# Shaping a minibinder against shikimate kinase

The surface in question belongs to shikimate kinase from Nocardioides psychrotolerans. It takes in a glycine-rich loop near the N terminus, neighbouring helices that display arginines and a tryptophan, and a short stretch near the C terminus. An 81-residue minibinder covers it with its first helix, its loops and the start of its third helix.

Target sequence: MVLIGTMGVGKSSVAAALAGLLTTRGIPHARLDLDDVRRAWPAPADDPFHFALTTQNLSCLSTSFVRSGAEPLVLAGVIETRSGLATFSAAIDMPLTVCRLTASPDVLRRRLTARHLDDDEALRWHLARAPELDRILDAALLEACSVDVSTSTVSAAARDVARVVGWLQHPAC

Starting binder: SLSPEDRRIIAILDGILDIIANLQAIYEDDGYYPPGSPAQQAALAAGEAYPPPPSPRQRAIKAILKELRRRVRALRDRVRQ

Co-folded model of the target and the binder:
Amino acid sequence: MVLIGTMGVGKSSVAAALAGLLTTRGIPHARLDLDDVRRAWPAPADDPFHFALTTQNLSCLSTSFVRSGAEPLVLAGVIETRSGLATFSAAIDMPLTVCRLTASPDVLRRRLTARHLDDDEALRWHLARAPELDRILDAALLEACSVDVSTSTVSAAARDVARVVGWLQHPAC
Amino acid sequence: SLSPEDRRIIAILDGILDIIANLQAIYEDDGYYPPGSPAQQAALAAGEAYPPPPSPRQRAIKAILKELRRRVRALRDRVRQ
């Protein structure tokens, strides 16, 4: 599966908590942040964000993780288009369930303000881009399911994600 | 087996871990560029969707939260023994 969402929703933190739930239940798994597989310099002029490298590394790593015994893959990252999603899904060569994390504009603003308190340029950038990316994801409709994290803890959000994607067949209480 | 007192201590530690996780969600990165890279400079100039690099403050808070979580988890695991 892949967790998507705009800036400030906590994609990586919820993915980590979800992996923690799978560990507690003894479910072999792997977790990967899409940003971790494209940290290379320089980027090609015609592919400044390394989409091709991301796709290639995702294919190699998913194969390696499955060979090591991983059952689910927990991905987190930014996917803005259906064509991008289709490319990543084909590279993994397995079903890719998309779950979108959402939060109210006020929650996102508070989180980003706290994060970037000492960096006015970064704050302005994030406050401008978060609602824009949120609208892009609204229009793209990539997700099979969504979880609103506006009033949820990270742990509760991770449990809700696991429940809506069907990974908790008999949840431990 | 766990005593009632040990179960209460574990519940407190789990509550602290939830608070730490919520703070980690606030201070996580939305992306990464090597500091001062041409890709970072190009993205900032073009107004691309990828975020600026984390500030020294953001990196410090992330490191503190990561270490605090590690210590609280270790304590919880010792109570379970």

Every structure and binding outcome here is computed, and none has been measured. Each mutant is made from the working design, the best one so far, and compared with it.

## The binder's loops and first helix

Mutant 1 changes Ser37 to Asn and Pro51 to Leu, and predicted binding is essentially unchanged. Both positions lie in binder loops. Leucine rests against the target's Trp125 as proline does, so either nonpolar side chain seems adequate there. Ser37 has no stable partner, and asparagine only grazes target Phe49. The starting binder remains the working design.

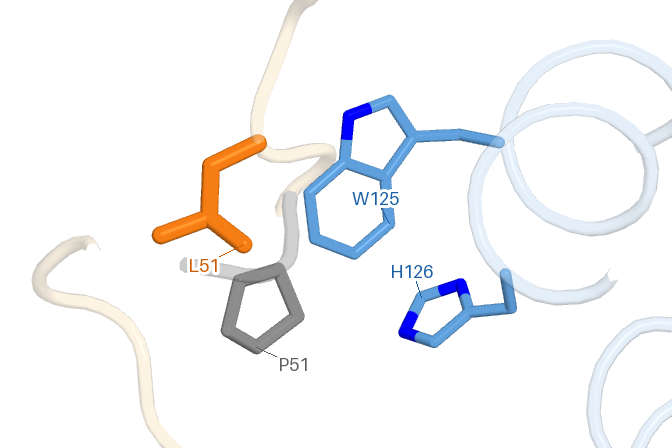
Pro51 to Leu beside target Trp125 and His126, with the old side chain gray, the new one orange and target residues blue. Each close-up shows one of several predicted models, with close polar atoms joined by dashes; the text counts only contacts that most of the models share.

Mutant 2, with Gln24 to Met and Tyr32 to Ala, ranks about level. In helix 1, position 24 gives up a backbone hydrogen bond to target Ser13. In the following loop, removing the tyrosine ring ends a contact with target Arg39. Neither interaction appears essential, but nothing is gained and the changes are dropped.

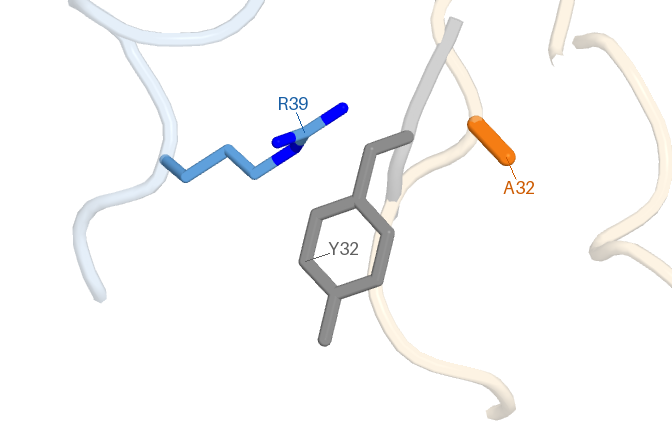
Tyr32 to Ala, shown with target Arg39.

Mutant 3 combines Asn22 to Asp with Asp30 to Phe and is a far poorer predicted binder. In the working design, Asn22 of helix 1 touches target Thr153 and hydrogen-bonds to the backbone of target Val154. Loop residue Asp30 lies against target Met7 and forms a salt bridge with target Arg115. The mutant cannot be placed reliably, so its contacts are unknown. Trading a paired charge for a bulky ring is a plausible cause, though this comparison cannot separate the changes.

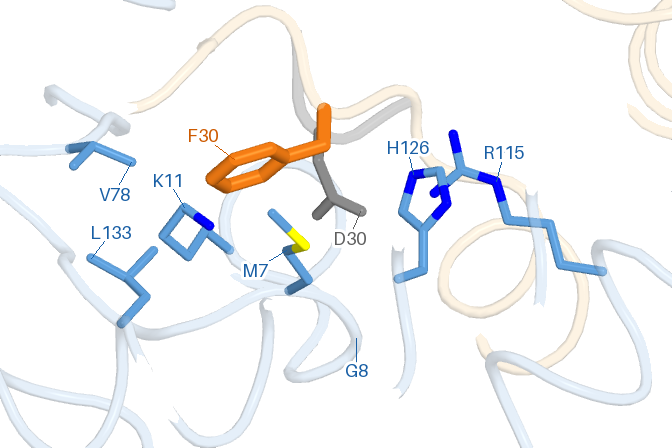
Asp30 to Phe among target residues including Met7, Lys11 and Arg115.

Mutant 4 carries Ala25 to Pro, Glu28 to Arg and Tyr50 to Phe. Predicted binding is sharply reduced, and no dependable pose emerges. The original Glu28 sits against the target's glycine-rich loop and hydrogen-bonds to the backbone of target Lys11, Ser12 and Ser13. Such a cluster of backbone amides suits a negative charge and should receive arginine poorly. Proline may also distort helix 1, where Ala25 bonds through its backbone to target Ser13. Loop residue Tyr50 has only a glancing contact with target Trp125 to lose.

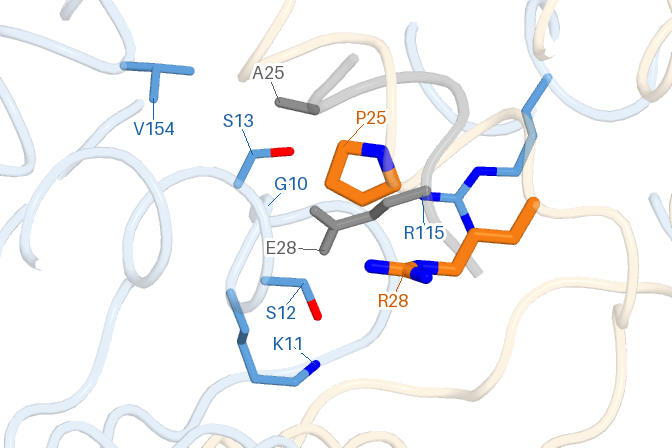
Glu28 to Arg and Ala25 to Pro, laid onto the earlier pose near target Gly10 through Ser13 and Arg115.

Mutant 5 changes Ala25 to His, Tyr32 to Gln and Ala49 to Trp, and it ranks far lower. Again the placement is too uncertain to read. Histidine may be too large for a helix position so close to target Ser13. However, the loop changes also replace the ring that meets target Arg39 and add bulk near target Trp125, so the blame cannot be assigned.

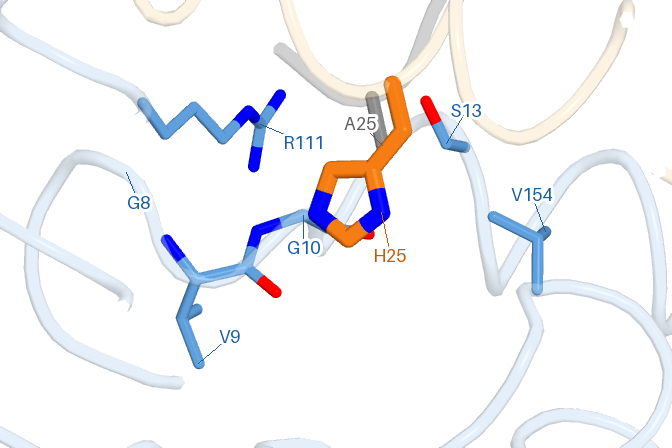
Ala25 to His near target Gly10, Ser13, Arg111 and Val154.

## The third helix and the edges of the site

Mutant 6 brings together Glu48 to Arg, Tyr50 to Lys and Arg57 to Lys. It is a poorer predicted binder. Arg57, in helix 3, hydrogen-bonds to the backbone of target Ala114 and Arg115 and lies along target Leu117 and Asp118, whereas lysine merely brushes Asp118. Binder Tyr27 also loses target Ala114, and binder Pro52 loses target His126. In the loop, Arg48 gains a backbone hydrogen bond to target Trp125, while position 50 still only skims that ring.

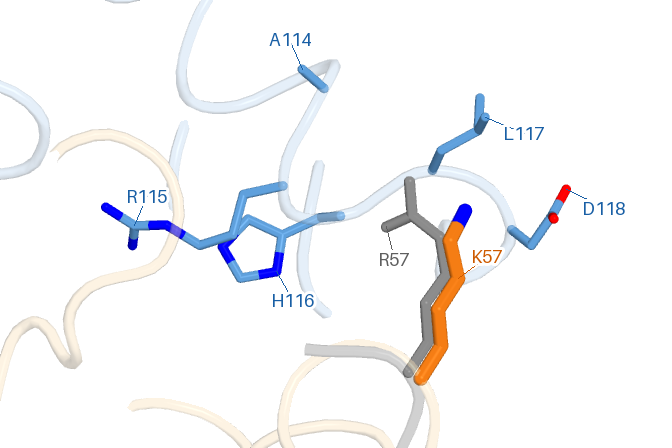
Arg57 to Lys alongside target Ala114 through Asp118.

Mutant 7 pairs Ala39 to Gly with Arg57 to Lys, and predicted binding is reduced. Position 39, in helix 2, has no lasting contact before or after. Lys57 reaches target Asp118 but lacks the backbone hydrogen bonds, and binder Tyr27 again loses target Ala114. The shared change points to arginine, whose broad guanidinium group can donate hydrogen bonds in an arrangement lysine cannot copy. Glycine could also loosen helix 2.

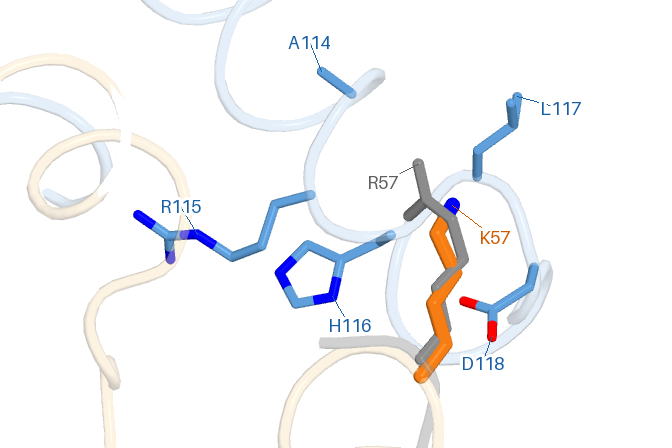
Arg57 to Lys with target Ala114, Arg115, His116, Leu117 and Asp118.

In mutant 8, Asn22 to Met and Tyr50 to Phe leave the ranking about the same. Methionine keeps the contact with target Thr153 but loses the hydrogen bond to target Val154. Phe50 settles against target Phe49, and binder Tyr27 gains a hydrogen bond to the backbone of target Ala114. Gains and losses may cancel. The tolerance of Phe50 also suggests that mutant 4 suffers from its other changes.

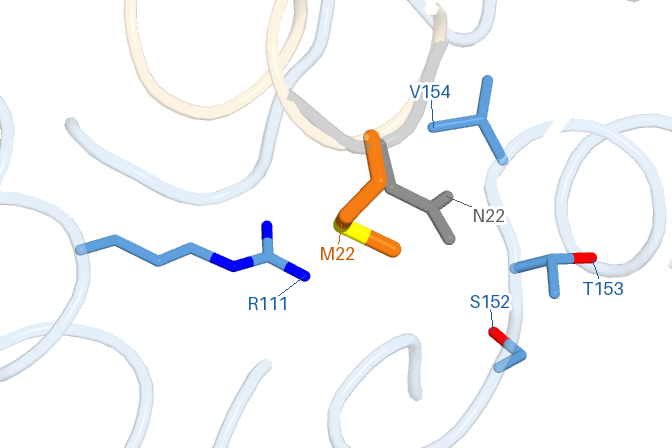
Asn22 to Met beside target Arg111, Ser152, Thr153 and Val154.

Mutant 9 has Asp6 to Asn, Glu48 to Gly and Ala49 to Ser, and predicted binding holds steady. Position 6, in helix 1, stays out of contact. The two loop positions trade faint contacts around target Trp125 for a faint one between Ser49 and target Phe49, so little seems at stake. Binder Asp30 adds a hydrogen bond to the backbone of target Gly8 without evident benefit. The working design is still the starting binder.

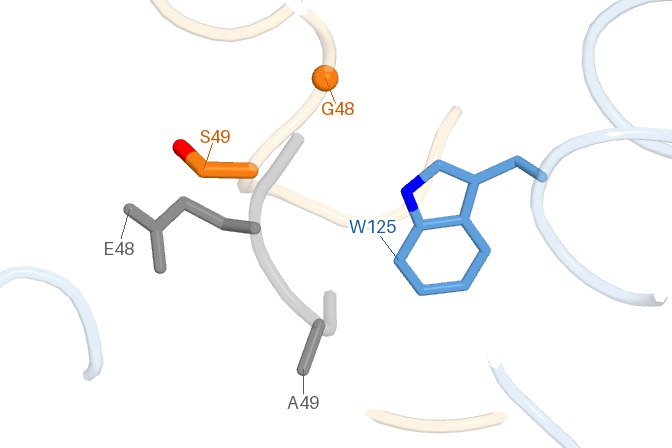
Glu48 to Gly and Ala49 to Ser near target Trp125, with the old binder laid onto the new pose.

## The second helix and the loop before it

Mutant 10 changes Asn22 to Asp, Pro34 to Ala and Gln40 to Met, and it ranks higher. Neither Pro34 nor Gln40 has a stable partner. Now Ala34, in the loop, nestles against target Val78 and bonds through its backbone to target Glu80, while Met40, in helix 2, meets target Phe49. This added, largely nonpolar contact probably explains the gain, even though binder Asp18 loses its hydrogen bond to target Ser155. Asp22 keeps the contacts of asparagine, which casts further suspicion on Phe30 in mutant 3. All three changes enter the working design.

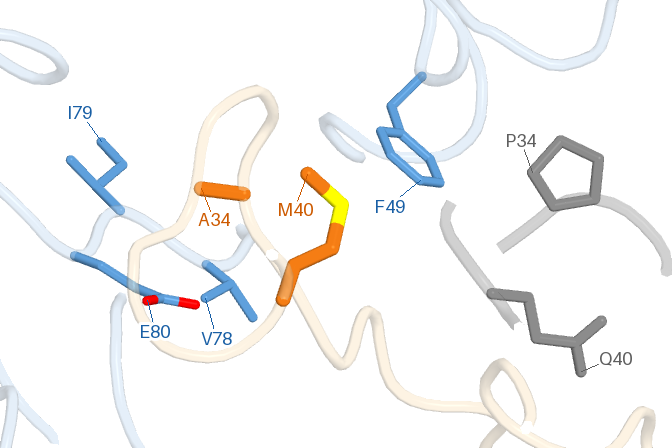
Pro34 to Ala and Gln40 to Met with target Phe49, Val78, Ile79 and Glu80, the old binder laid onto the new pose.

Mutant 11, with Ile26 to Asp and Ser37 to Arg, is a poorer predicted binder. In helix 1, Ile26 leans on target Arg111, and aspartate turns that contact into a salt bridge while keeping a backbone bond to target Arg115. Ser37 hydrogen-bonds to target Glu80 in the current working design, but arginine finds no steady partner. Either lost interaction could matter: complementary charges need not repay the loss of a close fit.

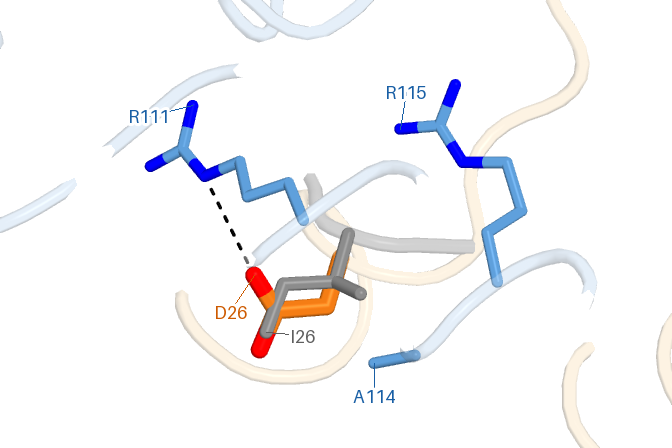
Ile26 to Asp next to target Arg111, Ala114 and Arg115.

Mutant 12 changes Gly31 to Thr, Tyr32 to Gly, Ala39 to Ser and Leu44 to Val. Predicted binding is improved. In the loop, Thr31 retains a backbone bond to target Asp35 and adds side-chain hydrogen bonds to target Asp35 and Arg38. Tyr32, by now bonded to target His126, gives way to a glycine whose backbone bonds to target Arg129.

In helix 2, Ser39 hydrogen-bonds to target Glu80 and Arg129, where alanine hardly reaches the surface. Val44 makes a contact with target Phe49 that leucine lacks. Small hydroxyl side chains appear to suit this charged patch, although no change is tested alone. All four are carried forward.

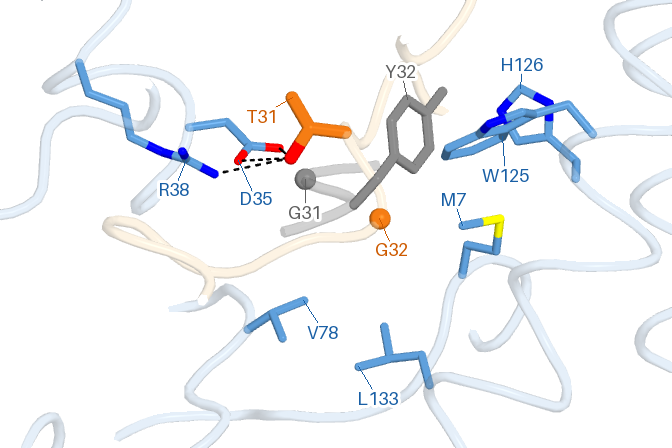
Tyr32 to Gly and Gly31 to Thr among target residues including Asp35, Arg38 and His126.

## Both loops and the target's aromatic residues

Mutant 13 combines Tyr50 to Glu with Pro52 to Leu and ranks far lower. Tyr50 now rests on target Phe49, and glutamate loses that contact. Pro52 fits against target Ala122, Trp125 and His126, of which leucine keeps only Trp125. Binder Pro51 also leaves that tryptophan, and binder Ser55 loses its hydrogen bond to target Asp118. The spreading losses suggest that proline holds this loop in shape, though a charge beside aromatic rings may contribute.

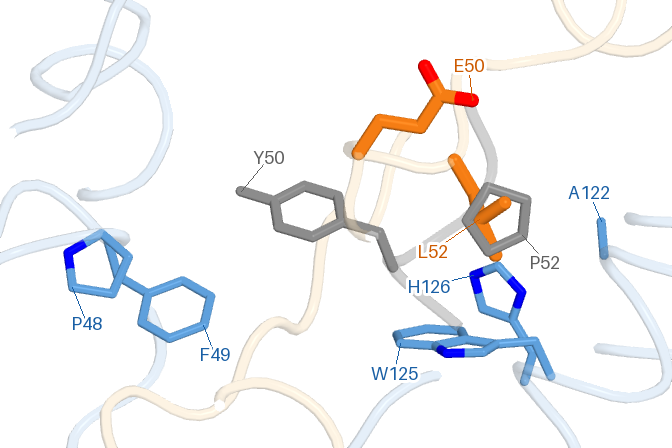
Pro52 to Leu and Tyr50 to Glu with target Phe49, Ala122, Trp125 and His126.

Mutant 14, with Ala49 to Pro and Tyr50 to Leu, is a better predicted binder. The local contacts do not explain why. Position 49 only skims target Trp125 before and after, and Leu50 does likewise, giving up target Phe49. Proline may stiffen the loop, and elsewhere binder Asp29 gains a salt bridge with target Arg39. Both changes join the working design.

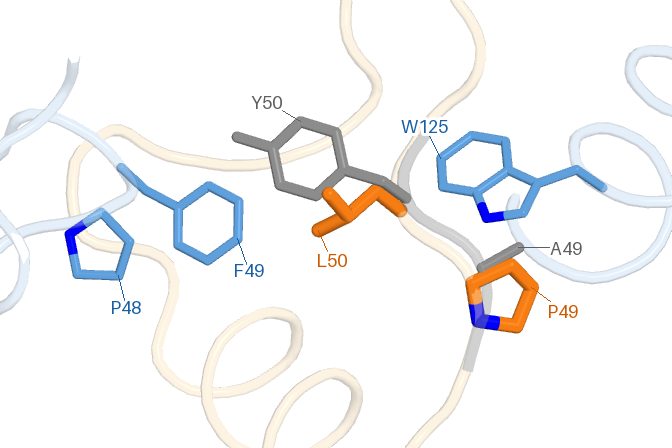
Tyr50 to Leu and Ala49 to Pro near target Pro48, Phe49 and Trp125.

Mutant 15 carries Tyr27 to Phe, Tyr33 to Phe, Pro52 to Leu and Gln58 to Leu. Predicted binding is reduced. Helix positions 27 and 58 keep their contacts around target Arg115. Loop residue Phe33 retains target Phe49 and a backbone bond to target Arg38 but no longer lies against that arginine. Leu52 exchanges all of proline's partners for target Glu121. Binder Asp29 loses its salt bridge, though binder Arg57 gains one with target Asp118. Pro52 to Leu, shared with mutant 13, is a likely but unproven cause.

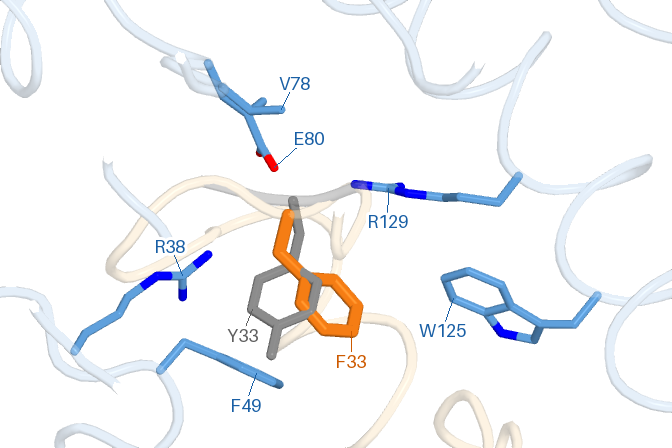
Tyr33 to Phe among target residues including Arg38, Phe49 and Arg129.

Mutant 16 changes Thr31 to Gly and Gly32 to Gln, and it ranks lower. Without threonine's side chain, position 31 keeps only its backbone bond to target Asp35. Gln32 hydrogen-bonds to target His126, but the backbone bond to target Arg129 disappears, as does the salt bridge from binder Asp29. This supports a role for the Thr31 and Gly32 pair in mutant 12, without separating the two.

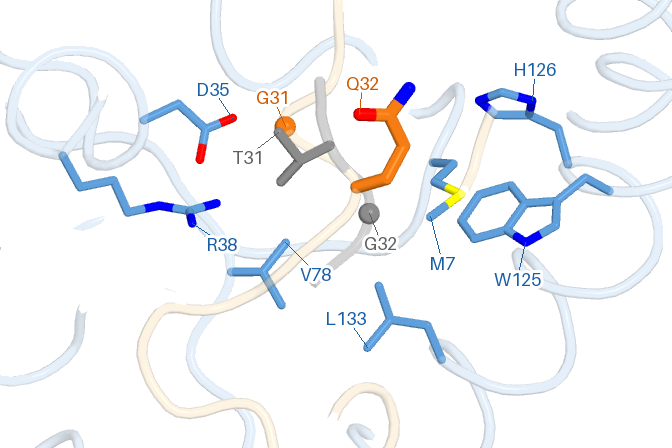
Thr31 to Gly and Gly32 to Gln near target Asp35, Arg38 and His126.

## The interface as a whole

The best design is mutant 14, which also inherits the changes of mutants 10 and 12. It is a far better predicted binder than the starting design, and its interface is modelled with confidence.

Final binder: SLSPEDRRIIAILDGILDIIADLQAIYEDDTGYAPGSPSMQAAVAAGEPLPPPPSPRQRAIKAILKELRRRVRALRDRVRQ

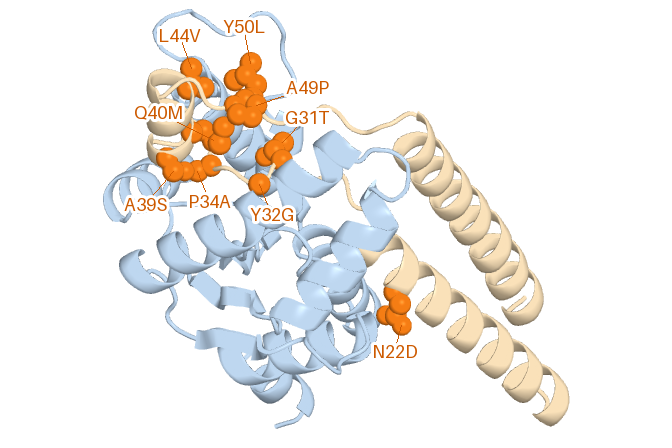
The final complex, with the target pale blue, the binder pale orange and side chains that differ from the start as orange spheres.

The predictions favor acidic residues at binder positions 28 and 30, facing the target's glycine-rich loop, Lys11 and Arg115. Nearby, they favor a small Ala25, a nonpolar Ile26 and an arginine at binder position 57 to reach the target backbone. The target's charged patch of Asp35, Arg38, Glu80 and Arg129 is best matched by hydroxyl side chains at binder positions 31, 37 and 39, with glycine at 32. Nonpolar contacts complete the fit: binder Ala34 meets target Val78, binder Tyr33, Met40 and Val44 gather around target Phe49, and binder Pro52 sits on target Trp125.

Because the changes come in groups, these preferences remain inferences. The predictions argue against reversing or removing the charges at binder positions 28 and 30, placing proline or a bulky residue at 25, introducing charges at 26 and 37, stripping the side chain from 31, or putting leucine at 52 or lysine at 57.